Nanobody design against a Chloroflexota DUF3892 protein

The site on this target, a DUF3892 domain-containing protein from unclassified Chloroflexota, posed a problem of mixed chemistry. Hydrophobic side chains lay among glutamines, serines and backbone groups that need hydrogen-bond partners, beside a lysine-rich N-terminal loop. A binder had to cover the nonpolar patches without stranding the polar groups between them.

Target sequence: MKKNKFDGVLEAVRVDQNDQLLLAKIYEKRGVVWSDHFLVNREDFIQRIKNGNVFVVGTRQYKLGSSFETSDSVQLSLNNEQAYIRLDQENSPSDNLKNLPRF

Starting nanobody (VHH): EVQLVESGGGLVQAGGSLGLSCSASGLTVSSYYTGWYRQAPGKQREFVARIFQNGVAVYADTVKGRFTISRDNAKNTVYLQMNSLKPEDTAVYYCSSKNVSDDDYWGQGTLVTVSS

Predicted complex (target, then binder):
């Protein structure tokens, strides 16, 4: 049985004036290794989650190779065909990004 | 001990419908990303549908509009209703429960065959 905890890591976000996600800084798993971080826009990030990828909030730890210190699971809410990014389990029509680092 | 047990697979004519269920024990399905994957002979396993902890469902583009995932928390069971089935839906369907803290859990699979 393969050990697969998550497919991607959300490290930081750029937000608009209403604290809604514009850009996500993410890592993605590539087989047994992880990519460097890269930026994806809101629609791309949501689509990755809709395609079945499991994302968690985390930061890369370079001390002992490549690992992540992780926290909240990334969820979607869905209201009137609009998807929102949430770090809680509420199904509300807005993002909830908690204190995820902004850039 | 965690167990996921799929049922409901079988042979069905193209255009028909089939309902799958995934009964869980040893975990609470509403605390996991629980969903369905499928694997056709000679192909890689692919994502089909997932229901998030908050009850929101997402679907692969190839099944959107035809398949519906749902969850009954009282029965600790996740369902996949498959309508308008096509021969390319033929595959072994696996139930999976994922949590960021634990290893993934997988069922043994249930075969769905769609004849033309």
């Amino acid at each position: 049985m393969k050990k697969n905890k998550f497919d991607g890591v959300l490290e930081a976000v750029r937000v608009d004036q209403n604290d809604q996600l514009l850009l996500a800084k993410i890592y993605e798993k590539r087989g047994v290794v992880w990519s460097d971080h890269f930026l994806v826009n809101r629609e791309d990030f949501i689509q990755r989650i809709k395609n079945g990828n499991v994302f968690v909030v985390g930061t890369r730890q370079y001390k002992l190779g490549s690992s992540f210190e992780t926290s909240d699971s990334v969820q979607l809410s869905l209201n009137n065909e609009q998807a929102y990014i949430r770090l809680d389990q509420e199904n509300s029509p807005s993002d909830n990004l908690k204190n995820l680092p902004r850039f | 001990e965690v167990q996921l047990v799929e049922s409901g697979g079988g042979l069905v004519q193209a255009g028909g419908s089939l309902g799958l269920s995934c009964s869980a024990s040893g975990l609470t399905v509403s605390s996991y990303y629980t969903g369905w994957y499928r694997q056709a002979p000679g192909k890689q396993r692919e994502f089909v549908a997932r229901i998030f902890q908050n009850g929101v469902a997402v679907y692969a583009d190839t099944v959107k509009g035809r398949f519906t995932i749902s969850r009954d928390n009282a029965k600790n069971t996740v369902y996949l209703q498959m309508n308008s089935l096509k021969p390319e839906d033929t595959a072994v369907y696996y139930c999976s429960s994922k949590n960021v803290s634990d290893d993934d859990y997988w069922g043994q699979g249930t075969l769905v065959t769609v004849s033309s």

All structures and outcomes here were computed, with effects on binding judged from modelled complexes rather than measured. Residues are numbered sequentially along each chain, not by an antibody scheme. Every edit was to the binder, and each design was built on and compared with the current lead, initially the starting nanobody.

Design 1. With Phe52Glu and Val56Leu, the binder was predicted to bind much less tightly. No reliable complex emerged. In the lead, CDR2 Phe52 had rested against target Ile49, Gln75 and Leu76, and binder Val56 against target Ser77 and Leu78. Placing a carboxylate on a largely nonpolar patch was plausibly the costlier edit.

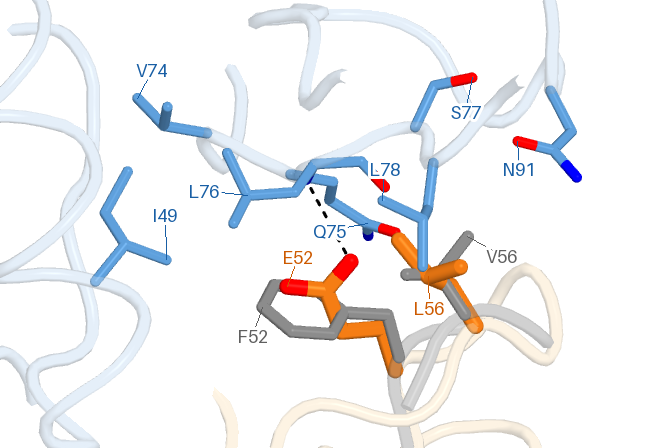
Phe52Glu and Val56Leu near target Ile49, Gln75, Leu76 and Leu78, with old side chains gray, new ones orange and target residues blue. Dashes in these pictures mark polar contacts in a single prediction; only those that persist from model to model count as bonds in the text.

Design 2. Predicted binding after Tyr33Asn, Phe52Tyr and Asn99Ser was greatly reduced, and the binder could not be placed with confidence. CDR1 Tyr33 had covered target Val54 and Ser73 and hydrogen-bonded to Gln75 and the Val74 backbone. Asparagine may have been too short for that role, and a hydroxyl on binder residue 52 may have lacked room. CDR3 Asn99 had only grazed target Lys5.

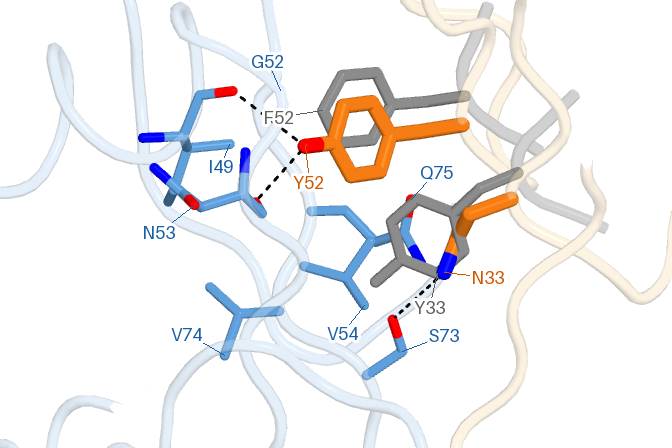
Phe52Tyr and Tyr33Asn beside target Ile49, Val54, Ser73 and Gln75.

Design 3. For Asn54Val, Ser101Leu and Asp103Ser, the computed verdict was a large loss, with no dependable binding geometry. CDR2 Asn54 had hydrogen-bonded to the backbone of target Leu76, which a valine side chain cannot do. In CDR3, Asp103 had leaned on target Lys3, while Ser101 had scarcely reached Lys5. Losing either the hydrogen bond or an acid beside the lysines could have mattered.

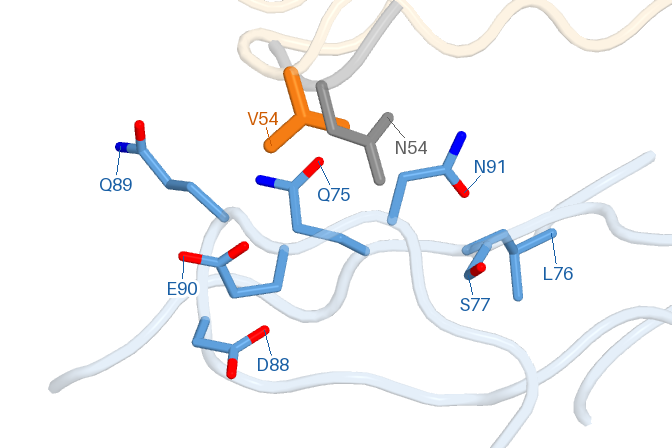
Asn54Val near target Gln75, Leu76 and Gln89.

Design 4. Relative to the current lead, Gln53Asn with Asp103Tyr was predicted to bind worse. Its placement on the target was uncertain. CDR2 Gln53 had hydrogen-bonded to target Gln75 and lain against Gln89, and an amide one carbon shorter may have fallen out of reach. The binder also gave up its negative charge beside target Lys3.

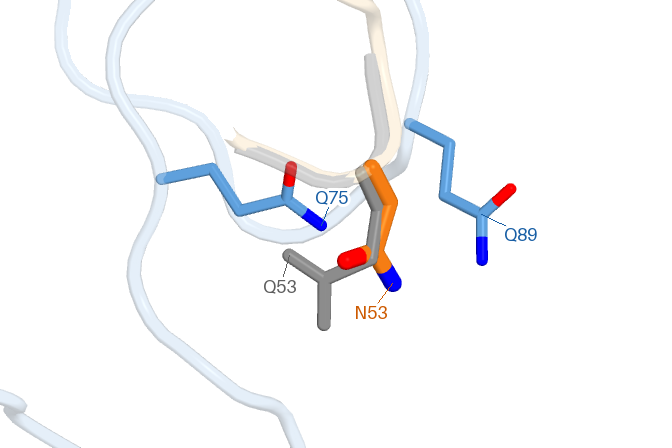
Gln53Asn with target Gln75 and Gln89.

Design 5. The Tyr33Leu, Val56Leu variant was expected to bind about equally, and the lead was kept. Binder Leu33 lost the tyrosine's hydrogen bonds and only brushed target Val54 and Ser73, while binder Leu56 added target Leu76 to its contacts. These effects may have cancelled. Since Val56Leu was tolerated here, Phe52Glu became the likelier cause of the result in design 1.

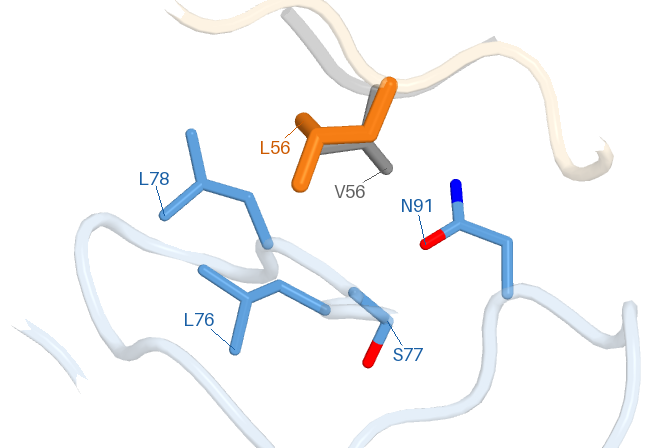
Val56Leu alongside target Leu76, Ser77 and Leu78.

Design 6. Our calculations indicated that Phe52Ile, Val58Met and Val100Tyr strongly disfavored complex formation. They gave no trustworthy structure. Branched isoleucine may have fitted poorly in the space of the flat Phe52 ring. Binder Val58 had sat against target Lys50, and binder Val100 against target Val56 and Ser73, so the larger replacements could also have crowded the interface.

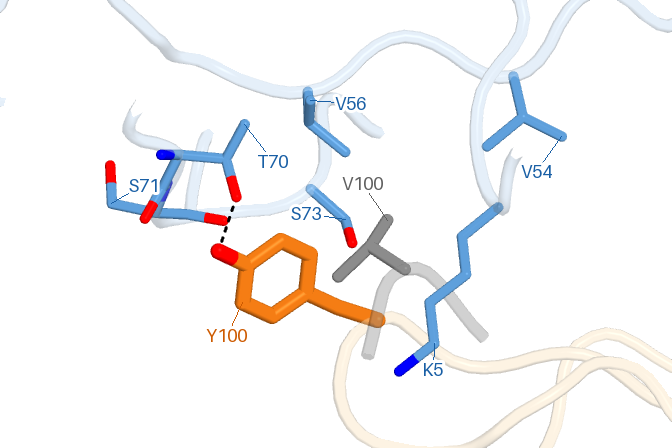
Val100Tyr near target Val54, Val56 and Ser73.

Design 7. With Gln53Phe, Lys98Arg and Asp104Trp, the modelled binder appeared to bind far less tightly. It found no convincing position. Phenylalanine could not make the side-chain hydrogen bond from binder Gln53 to target Gln75, a possible cause. In CDR3, Lys98 had only skimmed target Val54 and Asp104 had no stable contact, so the contacts said little about those edits.

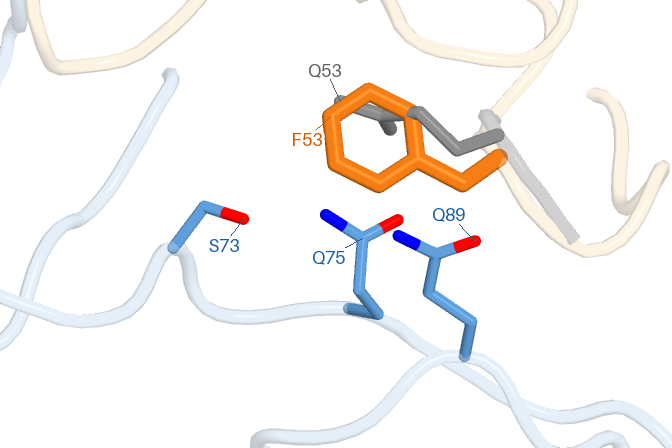
Gln53Phe near target Ser73, Gln75 and Gln89.

Design 8. Predicted binding after Ser31Lys, Tyr33Phe and Thr34Ile was greatly improved, and all three CDR1 edits passed into the current lead. Binder Phe33 lay against target Val54, Ser73 and Gln75 without the tyrosine's hydrogen bonds, suggesting that the ring was more useful than the hydroxyl. In CDR2, the Asn54 backbone gained a hydrogen bond to target Gln75, and Val56 reached target Leu76. Binder residues 31 and 34 made no lasting contact before or after, but could have helped by shaping the loop.

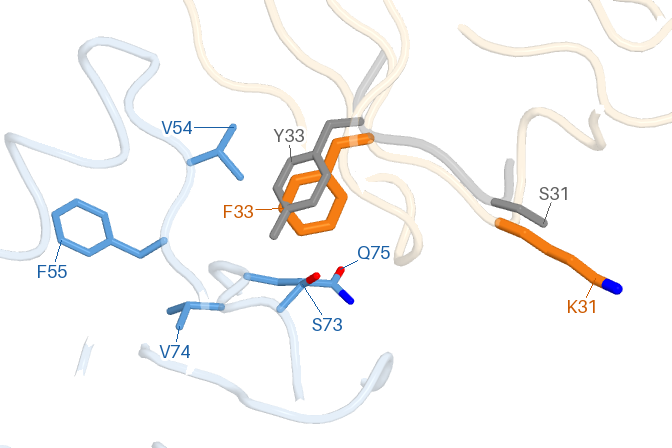
Tyr33Phe and Ser31Lys, with target Val54, Ser73 and Gln75.

Design 9. For Gln53Ile and Tyr59Trp, the computed verdict was a loss. Binder Ile53 kept the backbone hydrogen bond to target Gln75 and the contact with Gln89, but lost the side-chain hydrogen bond, a plausible cost. Binder Trp59, like the tyrosine, hardly met target Lys50. Farther away, the salt bridge from binder Asp102 to target Lys5 disappeared.

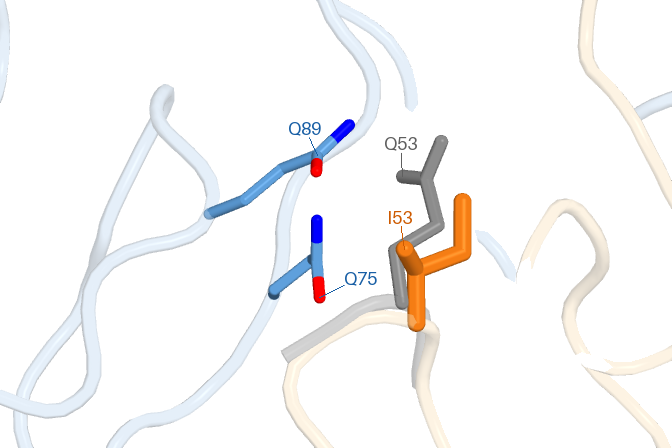
Gln53Ile with target Gln75 and Gln89.

Design 10. Relative to the current lead, Phe52Asn with Asp104Ser was predicted to bind far worse. No credible complex formed. A small amide probably covered target Ile49 and Leu76 poorly. In this lead, binder Asp104 had also hydrogen-bonded to the backbone of target Asn4 and Lys5, which the shorter, neutral serine may have been unable to match.

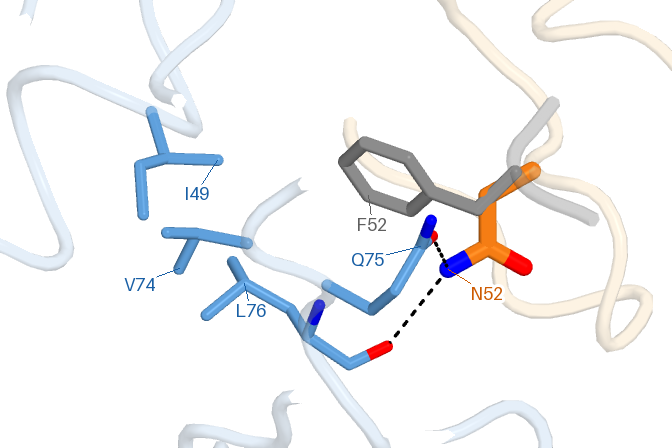
Phe52Asn near target Ile49, Gln75 and Leu76.

Design 11. The Arg50Leu, Val100Ile, Asp102Glu variant was expected to bind better and became the current lead. The contacts did not explain why. CDR2 Leu50 lost the arginine's hydrogen bond to the target Gly52 backbone, and binder Glu102 lost the salt bridge to target Lys5. Binder Ile100 met target Val56 and Ser73 just as valine had, though perhaps more fully.

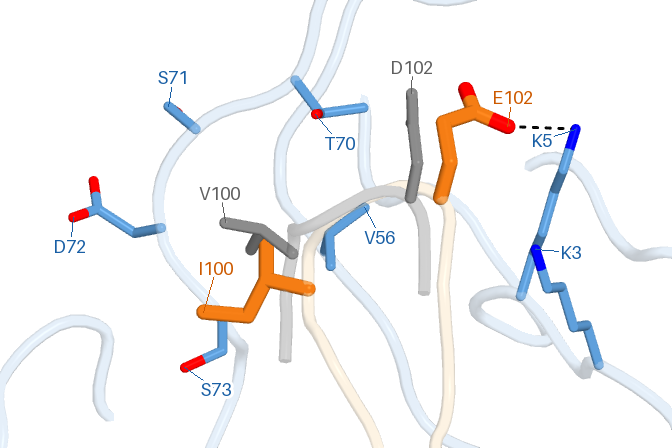
Val100Ile and Asp102Glu near target Lys5, Val56 and Ser73.

Design 12. Our calculations indicated that Leu50Arg and Lys98Phe favored complex formation, and both were carried forward. The restored binder Arg50 again hydrogen-bonded to the target Gly52 backbone. Where binder Lys98 had met only target Val54, Phe98 lay against Asn4, Phe6, Val54 and Val56, a mostly nonpolar cluster likely to suit a ring. The backbones of binder Asn99 and Ile100 gained hydrogen bonds to target Asn4 and Lys2, respectively. The two edits' contributions could not be separated.

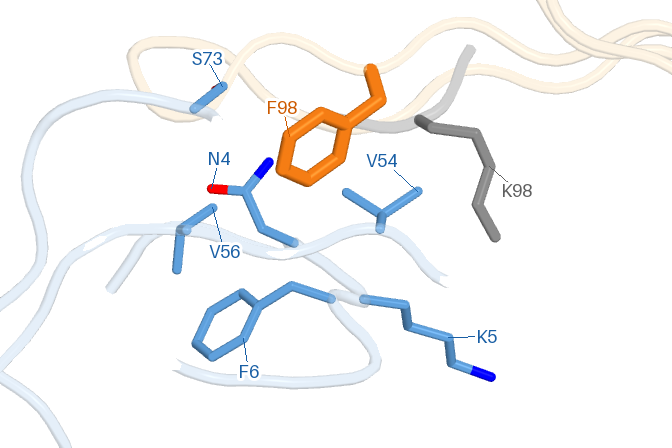
Lys98Phe among target Asn4, Phe6, Val54 and Val56.

Design 13. With Phe52Leu, Phe98Tyr and Ser101Thr, the binder was predicted to bind much less tightly. Binder Leu52 no longer reached target Ile49, and neighboring Gln53 and Asn54 lost hydrogen bonds to target Gln75. Binder Tyr98 kept target Val54 and picked up Lys5, but left Asn4, Phe6 and Val56, perhaps because its hydroxyl fitted poorly there. Binder residue 101 stayed marginal. Both hydrophobic patches thus appeared less well covered.

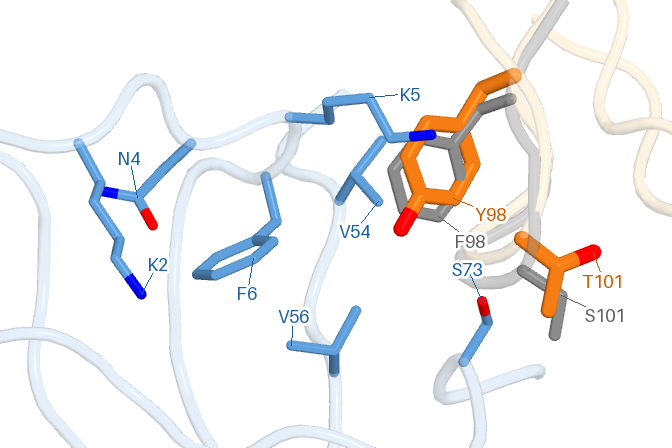
Phe98Tyr and Ser101Thr near target Lys2, Lys5, Phe6 and Val54.

Design 14. Predicted binding after Ile100Val and Ser101Asp was essentially unchanged, and the lead stayed. Binder Ile100 had touched target Asn4, Phe6, Val56 and Thr70, whereas valine kept only Val56. Binder Asp101 made no steady contact, and Asp103 and Asp104 lost hydrogen bonds to target Lys3 and Asn4. The contacts did not account for the neutral result, though added negative charge near the target's lysines may have compensated.

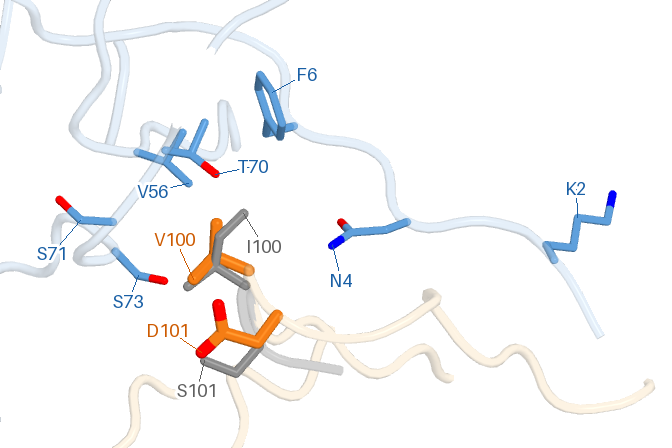
Ile100Val and Ser101Asp near target Lys2, Phe6, Val56 and Thr70.

Design 15. For Phe33Glu, Arg50Tyr and Asp104Lys, the computed verdict was a large loss, without a reliable bound arrangement. Glutamate replaced the binder ring covering target Val54, and the arginine that bonded to target Gly52 was removed. Binder Asp104 had hydrogen-bonded along target Lys3, Asn4 and Lys5, where a positive charge would probably be repelled.

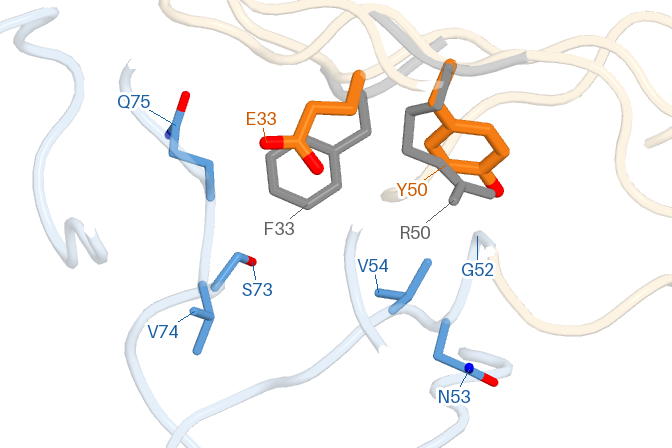
Phe33Glu and Arg50Tyr, laid onto the lead's pose, near target Gly52, Val54 and Gln75.

Design 16. Relative to the current lead, Phe98His with Asn99Ser and Ile100Thr was predicted to bind worse. Binder His98 retained only target Val54, and residue 99 lost its backbone hydrogen bond to target Asn4. Binder Thr100 gained a hydrogen bond to the target Ser71 backbone but left Asn4, Phe6 and Thr70. The more polar CDR3 seemed to hold the target's N-terminal loop less well.

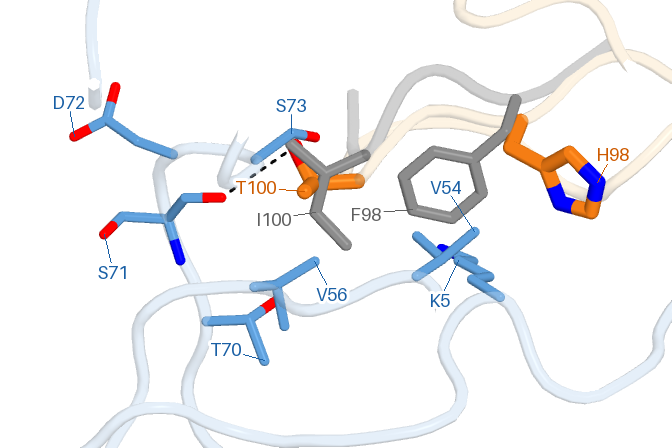
Ile100Thr and Phe98His near target Val54, Val56, Ser71 and Ser73.

Design 17. The Phe33Leu, Phe52Arg, Phe98Thr variant was expected to bind far worse. Its position could not be established. The binder lost the rings covering target Val54, Ile49 and Phe6. Leucine at binder position 33 had been tolerated in design 5, so the charge at 52 and the small polar residue at 98 were the stronger suspects.

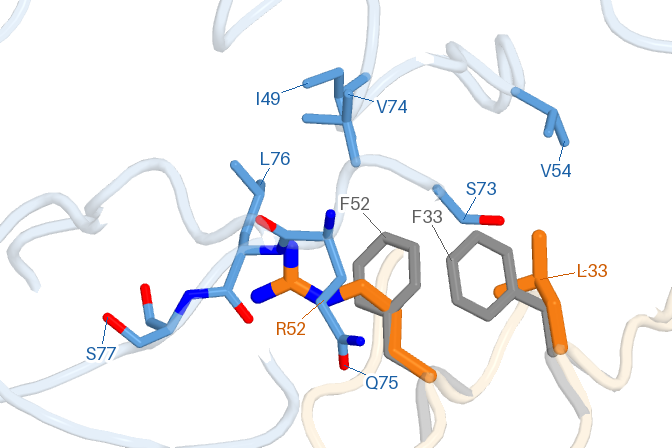
Phe52Arg and Phe33Leu, laid onto the lead's pose, near target Ile49, Val54, Gln75 and Leu76.

Design 12 was the best overall, with a confidently modelled interface and predicted binding far better than the start. It carried Ser31Lys, Tyr33Phe, Thr34Ile, Lys98Phe, Val100Ile and Asp102Glu.

Final nanobody: EVQLVESGGGLVQAGGSLGLSCSASGLTVSKYFIGWYRQAPGKQREFVARIFQNGVAVYADTVKGRFTISRDNAKNTVYLQMNSLKPEDTAVYYCSSFNISEDDYWGQGTLVTVSS

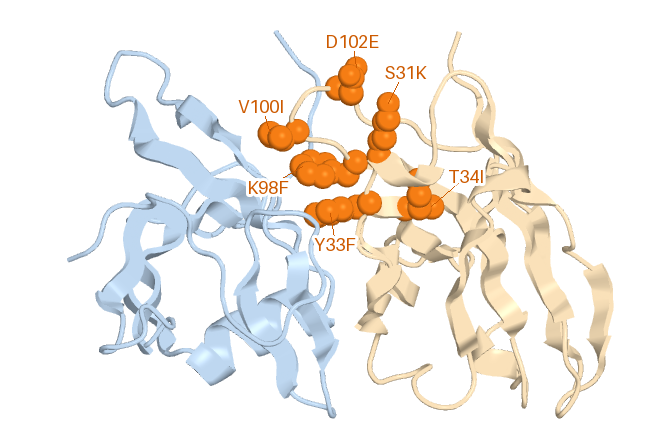
The whole final complex, with the target pale blue, the binder pale orange and side chains that differ from the start as orange spheres.

Because edits always came in groups, preferences at single positions remained inferences. The predictions favored phenylalanine at binder positions 33, 52 and 98: the first over target Val54, Ser73 and Gln75, the second against Ile49 and Leu76, and the third on Phe6, Val54 and Val56. Every design that replaced Phe52 fared far worse. Small aliphatic residues suited the flanks, with isoleucine or valine at binder position 100 and valine or leucine at 56.

Around these, the predictions favored hydrogen-bonding side chains: binder Gln53 and Asn54 at target Gln75 and Leu76, and acidic Asp103 and Asp104 along the lysine-rich loop. Binder Arg50 bonded to target Gly52, though leucine was tolerated in its place. The predictions argued against charged or polar replacements for the three rings, even tyrosine, against altering the CDR2 amides, and against removing either aspartate.